# Mutating a minibinder against a LIC12192 family protein

The target is a sporadic carbohydrate cluster protein of the LIC12192 family from Alphaproteobacteria, or possibly one domain of it: MLSNKKGYRGYIVSRPVDDHRVPQHIQNVVIREYAEKREMQYLLSVTEYSMSGSYLILEQALDELSGIEGIILYSMFALPALPAQRLSIYRRVLDAGCSLHAAVERFALRGEEDIERWENVLITAALCGDVNYKQIEEWLT

The starting design is an 80-residue minibinder with three helices: MSEEEKEKILRLWEAGIKLLFEFDLKKKDANEEDIERFYELLDKILKFFRSDENDEDDEEKLEDNVEELKEILKKWMPLE

In silico complex, binder last:
Amino acid sequence: MLSNKKGYRGYIVSRPVDDHRVPQHIQNVVIREYAEKREMQYLLSVTEYSMSGSYLILEQALDELSGIEGIILYSMFALPALPAQRLSIYRRVLDAGCSLHAAVERFALRGEEDIERWENVLITAALCGDVNYKQIEEWLT
Amino acid sequence: MSEEEKEKILRLWEAGIKLLFEFDLKKKDANEEDIERFYELLDKILKFFRSDENDEDDEEKLEDNVEELKEILKKWMPLE
Repeated sequence: MLSNKKGYRGYIVSRPVDDHRVPQHIQNVVIREYAEKREMQYLLSVTEYSMSGSYLILEQALDELSGIEGIILYSMFALPALPAQRLSIYRRVLDAGCSLHAAVERFALRGEEDIERWENVLITAALCGDVNYKQIEEWLT
Repeated sequence: MSEEEKEKILRLWEAGIKLLFEFDLKKKDANEEDIERFYELLDKILKFFRSDENDEDDEEKLEDNVEELKEILKKWMPLE
């Protein structure tokens, strides 16, 4: 019998993430690769309902935190759009002594100091509309 | 520093975030050190922009950080 506080719960969605529709099996491959590279025990994923605005399954994963090491999201853009809801999630994860991971972004929230960076990333990316890569390439030279 | 220059720097970083998201299915050998550094650079750039009392040393550090950001983005962007 393994220790009760072991492994990471994957979290995937059945609806678009930041206007990208990604098949669920691809989301799971990305999460599994993230976990394997970091020697994290992957506990398989739970899938959020397709209904817009639903986070019922995420809440169930958060209720699991006393028995696991953390949660691996496919993407940080799978989190709620409202900052207050996201901050509540970060607090629950950290208060449980756990970590929150974003597999696509390859970023982890392990402590209070990571909250500001995590939010800066979401806020900065939310300000970005369509990126003009040709203009960016010109600026790089 | 002009507001135009600040906007350009932030748009460079924003492009990096979109590249990470848009390339998630295509990346095989992403450099983990570059990704961690990419996020560290945002912290430093935003700290500079939010500070009211930057000196010449801080400005030199910003320039170094922006050049480092450009080098990372060159690795991630498809060049024509």

The site is largely helical. Binder helix 1 lies along the target from Val121 to Trp139 and also reaches its Asp18, Phe77 and Val104. Helix 2 meets target residues Glu105 to Phe107 and Glu116 to Val121, while helix 3 rests near target Ile136 and Leu140. All structures and binding effects here, however plausible, are computed rather than measured. The starting design serves as the first lead.

1. How would you describe the impact of L79K on binding? Negligible, most likely. Leu79, at the end of binder helix 3, rests against target Glu137, whereas the lysine finds no lasting partner despite its complementary charge. This peripheral contact seems to contribute little, and the starting design remains the current lead.

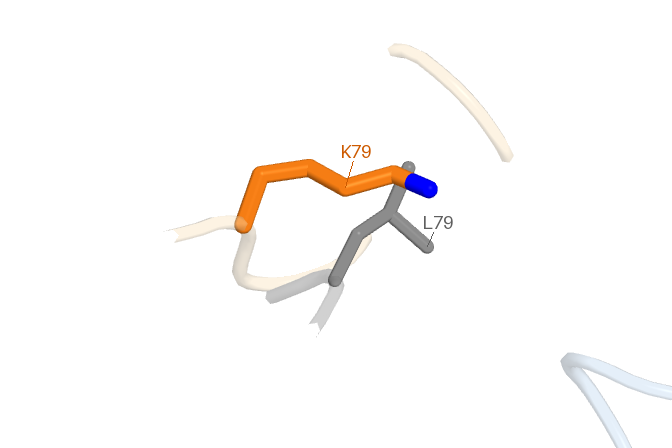
L79K is shown with the old binder laid onto the new pose, the old side chain gray and the new one orange; target residues, blue in other close-ups, are too distant to appear. These views use one predicted model apiece and draw its polar contacts as dashes; the text counts only contacts that most of the models share.

2. How would binding shift if the binder took on F21R, E22Y and Y39K? It would likely weaken. In the current lead, Phe21 lies against target Asp18, Phe77 and Val104, Glu22 hydrogen-bonds to target Tyr133, and Tyr39 sits among target Glu105, Phe107, Arg117 and Val121. The mutant cannot be placed reliably, so its contacts are unknown. Replacing aromatic rings with charges may spoil the packing, but no single mutation can be blamed.

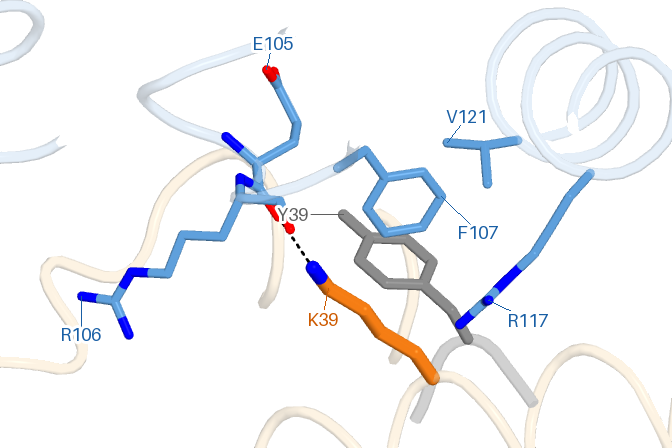
Y39K is shown with target Glu105, Arg106, Phe107, Arg117 and Val121.

3. How should a mutant with L12F, E22A and L79R rank against the current lead? Below it, by prediction. Before the change, binder Leu12 touches target Ile136 and Trp139, binder Glu22 bonds to target Tyr133, and binder Leu79 meets target Glu137. Afterward, no dependable arrangement emerges. Phenylalanine might crowd its neighbors, and alanine cannot supply the hydrogen bond, but these possibilities cannot be separated.

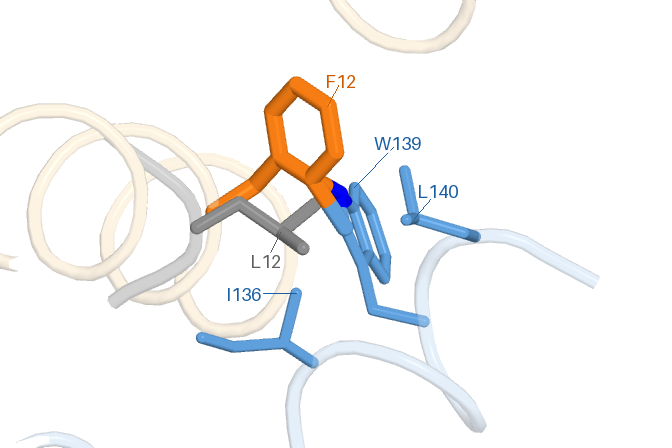
L12F appears beside target Ile136, Trp139 and Leu140.

4. Is E14R affinity-enhancing, affinity-reducing or neutral? Strongly affinity-enhancing, as modelled. Glu14 in binder helix 1 lies against target Thr124 and Cys128. Arginine touches target Ala125 and Cys128 and forms a salt bridge with target Asp18, while binder Ile17 gains contact with target Phe77. The benefit could come from the new bridge or from removing a negative charge near an acidic residue. This mutant becomes the current lead.

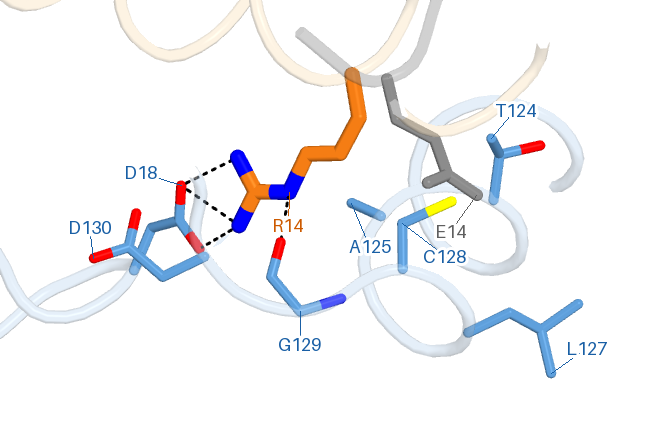
E14R is shown among target residues including Asp18, Thr124, Ala125, Cys128 and Asp130.

5. Do R14V, K70V and P78V together cost us anything in binding? Yes, a loss is predicted. Binder Val14 touches target Thr124, Cys128 and Val131 but cannot bridge to target Asp18. In helix 3, Val70 only grazes target Leu140, which the longer lysine lies against, and binder position 78 has no stable partner either way. Lost contacts or an altered helix end could be responsible, and the mutations are dropped.

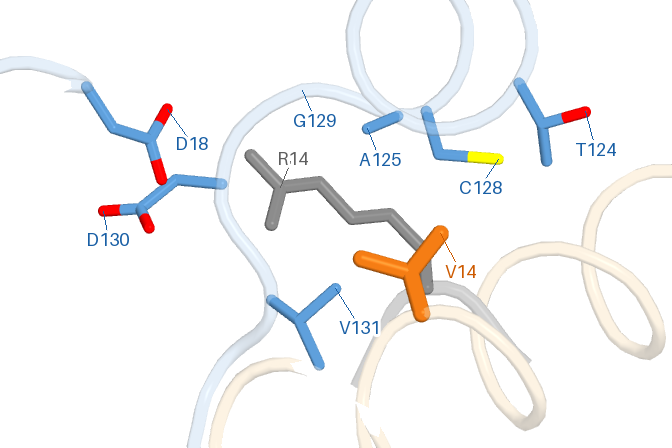
R14V is shown with nearby target residues including Asp18, Thr124, Cys128 and Val131.

6. Say we engineer E22Y into the binder: gain, loss or no real change? No real change is expected. Glu22 in helix 1 hydrogen-bonds to target Tyr133, and the new tyrosine leans against that residue instead. Binder Lys18 gains salt bridges with target Asp18 and Asp130, while binder Lys8 leaves target Trp139. These exchanges appear to balance, and Glu22 stays.

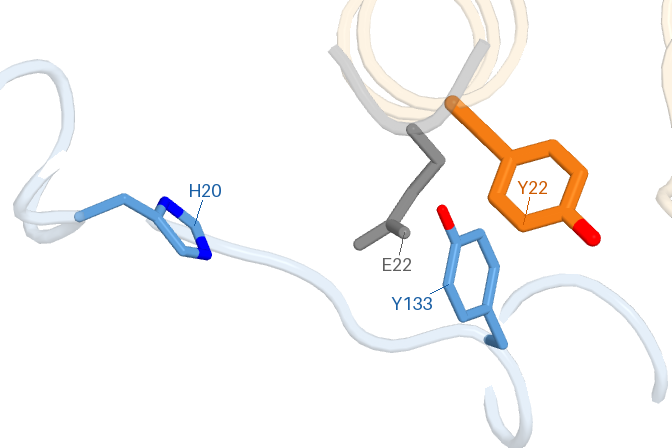
E22Y appears with target His20 and Tyr133.

7. What impact would L12D have on binding? A strongly negative one, most likely. Leu12 in binder helix 1 sits against target Trp139, and with aspartate there the model settles on no trustworthy complex. A short, charged side chain is costly to strip of water and covers an aromatic ring poorly, which probably explains the loss.

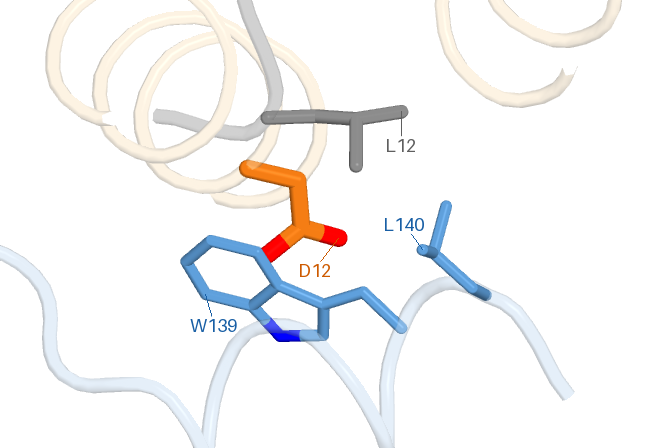
L12D is shown near target Trp139 and Leu140, with the mutant laid onto the earlier design's pose.

8. How would binding shift with W13L and K27Q? It would probably strengthen. Trp13 in binder helix 1 contacts target Val121 and Thr124, whereas leucine only brushes the latter. Binder Ile17 now reaches both, suggesting that a smaller neighbor lets it settle in. Binder loop position 27 makes no persistent contact before or after, though its contribution cannot be excluded. Both mutations enter the current lead.

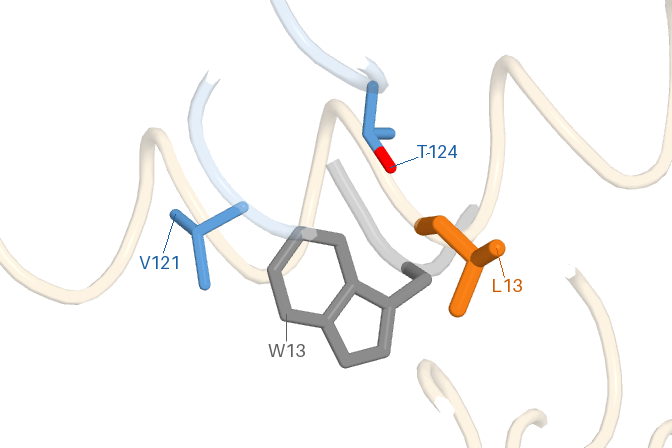
W13L is shown beside target Val121 and Thr124.

9. Where should the L20I mutant rank against the current lead? Above it in predicted binding. Both side chains, in binder helix 1, touch target Glu105. Elsewhere, binder Glu22 gains a hydrogen bond to target Tyr133, and binder Phe21 loses contact with target Phe77. Isoleucine branches closer to the backbone and may fit differently, but the contacts do not clearly explain the gain. L20I is carried forward.

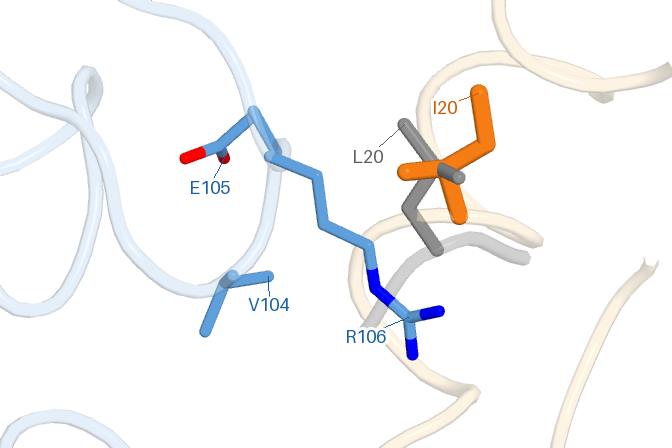
L20I appears alongside target Val104, Glu105 and Arg106.

10. Would you classify I20V with F23D and Y39N as affinity-enhancing, affinity-reducing or neutral? Sharply affinity-reducing, by prediction. Binder Val20 loses target Glu105 and only skims its neighbors, and binder Asp23 gives up a faint contact with target Arg106. Binder Asn39 touches target Phe107 but lacks the tyrosine's contacts with target Glu105, Arg117 and Val121. Every new side chain is smaller, so lost packing is plausible, although this mutant alone cannot show which loss matters.

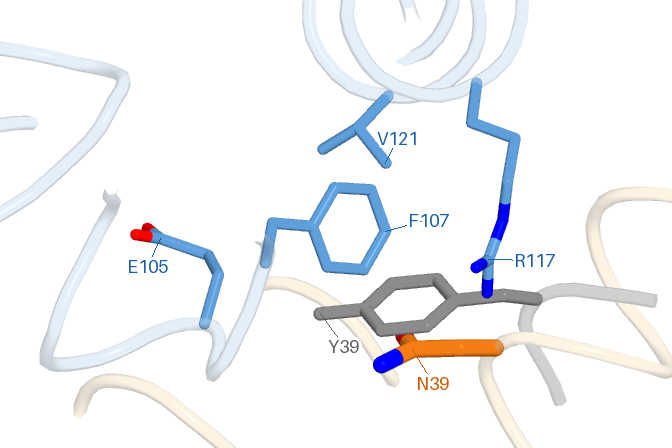
Y39N, from the triple mutant, is shown with target Glu105, Phe107, Arg117 and Val121.

11. Does Y39N alone cost us anything? Yes, the computed loss of binding is large. Here the asparagine in binder helix 2 keeps the hydrogen bond to the backbone of target Glu105 and touches target Phe107, yet loses target Arg117 and Val121. The salt bridge from binder Glu36 to target Arg117 also disappears. The hydrogen bond is apparently insufficient without the ring's packing, and this mutation could account for much of the preceding result.

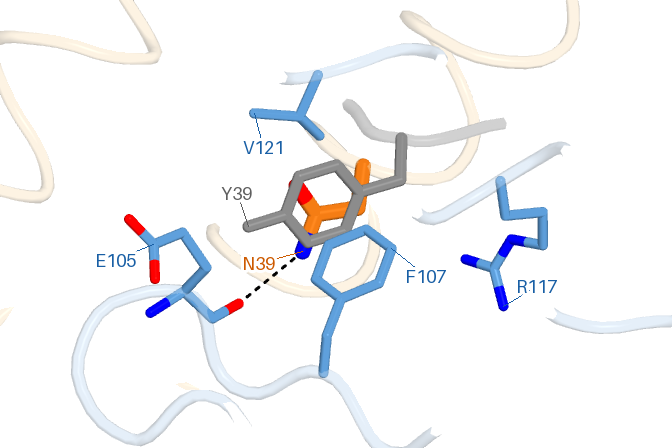
Y39N alone is shown with target Glu105, Phe107, Arg117 and Val121.

12. Suppose we introduce R14N: gain, loss or no real change? No real change is predicted. Asparagine gives up the salt bridge with target Asp18 but keeps contact with target Cys128 and a hydrogen bond to the backbone of target Gly129. The earlier benefit of E14R may therefore owe more to removing glutamate than to forming the bridge, though new contacts from binder Arg11 and Asp24 could be compensating. Arg14 stays.

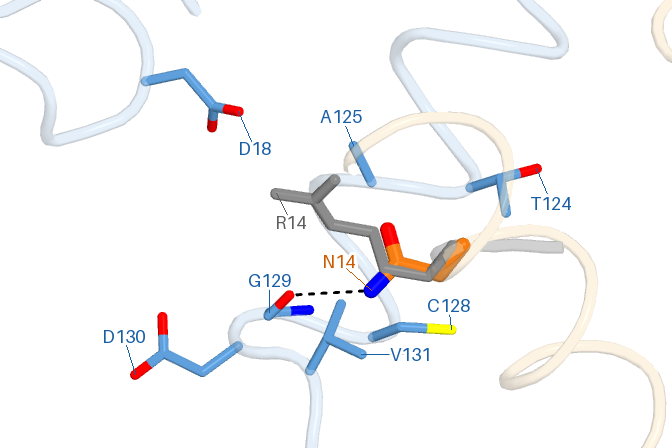
R14N appears among target residues including Asp18, Cys128, Gly129 and Val131.

13. How would you describe the effect of I17N on binding? Negative, most likely. Ile17 in binder helix 1 nestles against target Phe77, Val121 and Thr124, while asparagine retains only a glancing contact with target Val121. The two side chains are similar in size, so the likely problem is a polar amide facing a largely nonpolar patch.

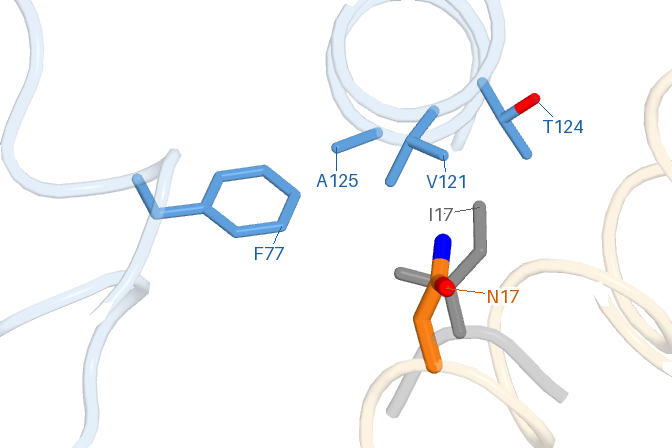
I17N is shown with target Phe77, Val121, Thr124 and Ala125.

14. How would binding respond if the binder took on R11A and F21Y? It would probably not shift. In helix 1, Ala11 still touches target Trp139. Binder Tyr21 keeps the ring's contacts with target His20, Ser75 and Val104, loses target Asp18, and hydrogen-bonds to the backbone of target Val17. With much of the packing preserved, the pair seems tolerated, but the current lead stands.

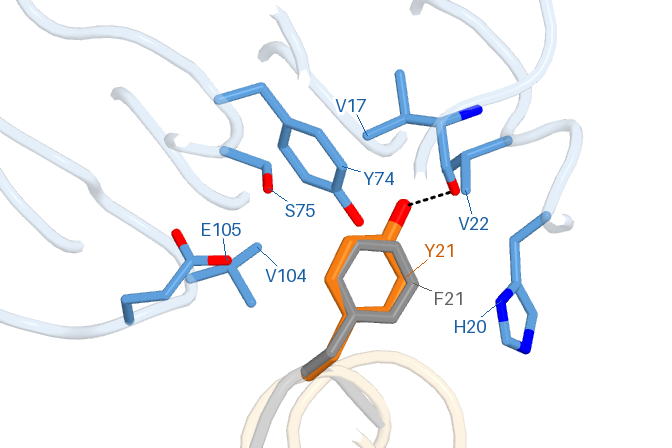
F21Y appears with target residues including Val17, His20, Ser75 and Val104.

15. How should a mutant with K8Y and M77V rank against the current lead? About level with it, as modelled. Binder Tyr8 stays against target Trp139 and adds a hydrogen bond to its backbone. In helix 3, Met77 spans target Tyr133, Ile136 and Glu137, whereas valine meets target Ile136 and Leu140. The effects may be small or may cancel, and neither mutation is kept.

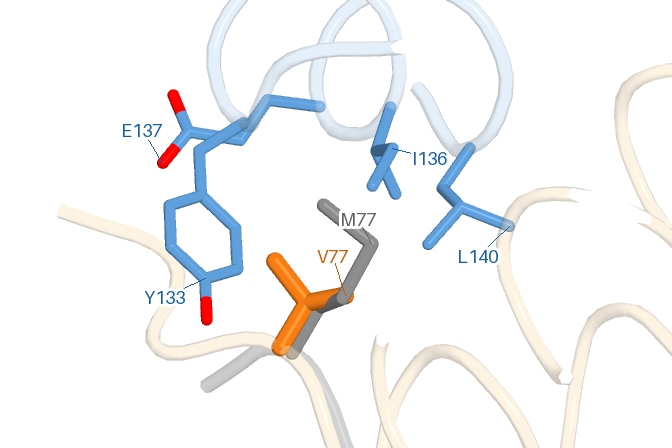
M77V is shown beside target Tyr133, Ile136, Glu137 and Leu140.

16. Does the combination of I20K, E22Y and L25Y enhance affinity, reduce it or leave it alone? It is predicted to reduce it. Along helix 1, Lys20 has only a tenuous hold on target Glu105, Tyr22 lacks the hydrogen bond to target Tyr133, and Tyr25 trades target His20 for Pro23. Binder Tyr39 also loses its hydrogen bond to the target backbone. Since E22Y alone is neutral in an earlier lead, suspicion falls more on the other two mutations, without singling out either.

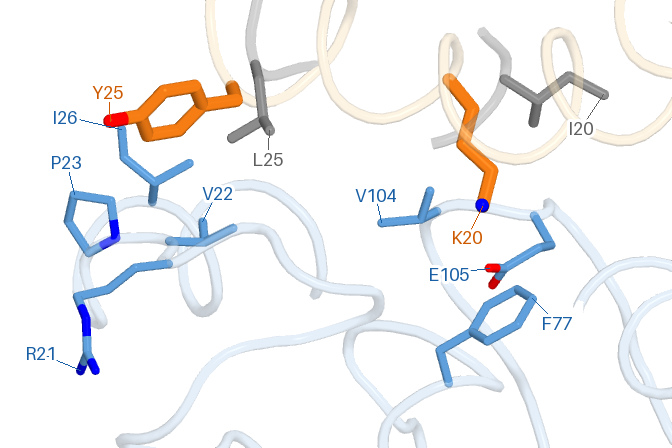
L25Y and I20K are shown with target residues including Val22, Pro23, Val104 and Glu105.

17. Do F21S, D24T and E80R cost us any binding? No, a gain is predicted. Of the phenylalanine's broad contacts, binder Ser21 retains only target Val104. Binder Thr24 replaces a salt bridge to target Arg106 with a hydrogen bond, and also lies against target Val104 and bonds to its backbone. The binder's terminal Arg80 reaches target Tyr133, where glutamate has no steady partner. A closer fit around target Val104 may outweigh the lost ring, but credit belongs to the set, which joins the current lead.

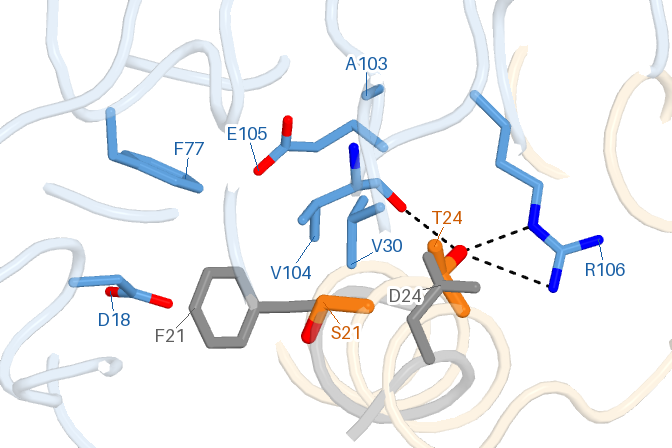
F21S and D24T appear with target residues including Asp18, Val30, Val104 and Arg106.

18. Say we engineer in R14T, S21L and L46T: gain, loss or no real change? No real change is expected. Binder Thr14 loses the bridge to target Asp18 but hydrogen-bonds to the backbone of target Thr124. Binder Leu21 adds contact with target Asp18 and Phe77, and Thr46 in helix 2 hydrogen-bonds to target Asn120, which leucine simply touches. Binder Ile20, meanwhile, loses target Glu105 and Arg106. Gains and losses may offset each other, and the current lead is unchanged.

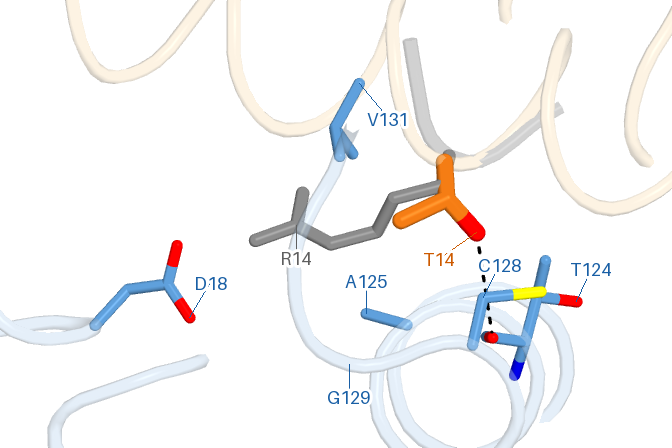
R14T is shown among target residues including Asp18, Thr124, Cys128 and Val131.

The best design overall is mutant 17, which carries W13L, E14R, L20I, F21S, D24T, K27Q and E80R. Its interface is modelled with confidence, and it is predicted to bind far better than the starting design.

Its sequence is: MSEEEKEKILRLLRAGIKLISEFTLKQKDANEEDIERFYELLDKILKFFRSDENDEDDEEKLEDNVEELKEILKKWMPLR

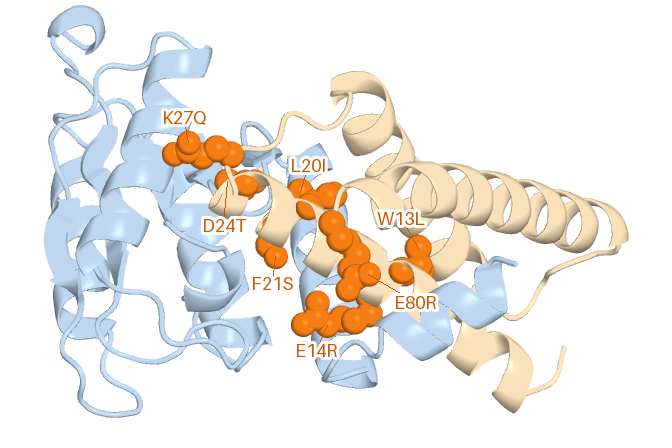
The whole final complex is shown with the target pale blue, the binder pale orange and the side chains that differ from the start as orange spheres.

Against this target, the predictions favor a nonpolar core. Binder Leu12 lies against target Ile136 and Trp139, binder Ile17 against target Phe77, Val121 and Thr124, and the ring of binder Tyr39 against target Arg117 and Val121. At binder position 20, isoleucine is preferred to leucine. Binder position 14, near target Asp18, does about equally well with arginine or asparagine.

The predictions also favor smaller side chains at binder positions 13 and 21 and a hydrogen-bonding threonine at 24, though only as parts of combinations. Binder positions 8, 11, 22, 46, 77 and 79 each tolerate at least one substitution. The clearest things to avoid in the binder are glutamate at 14 and short polar or acidic side chains at 12, 17 and 39, where hydrophobic packing appears to carry the interface.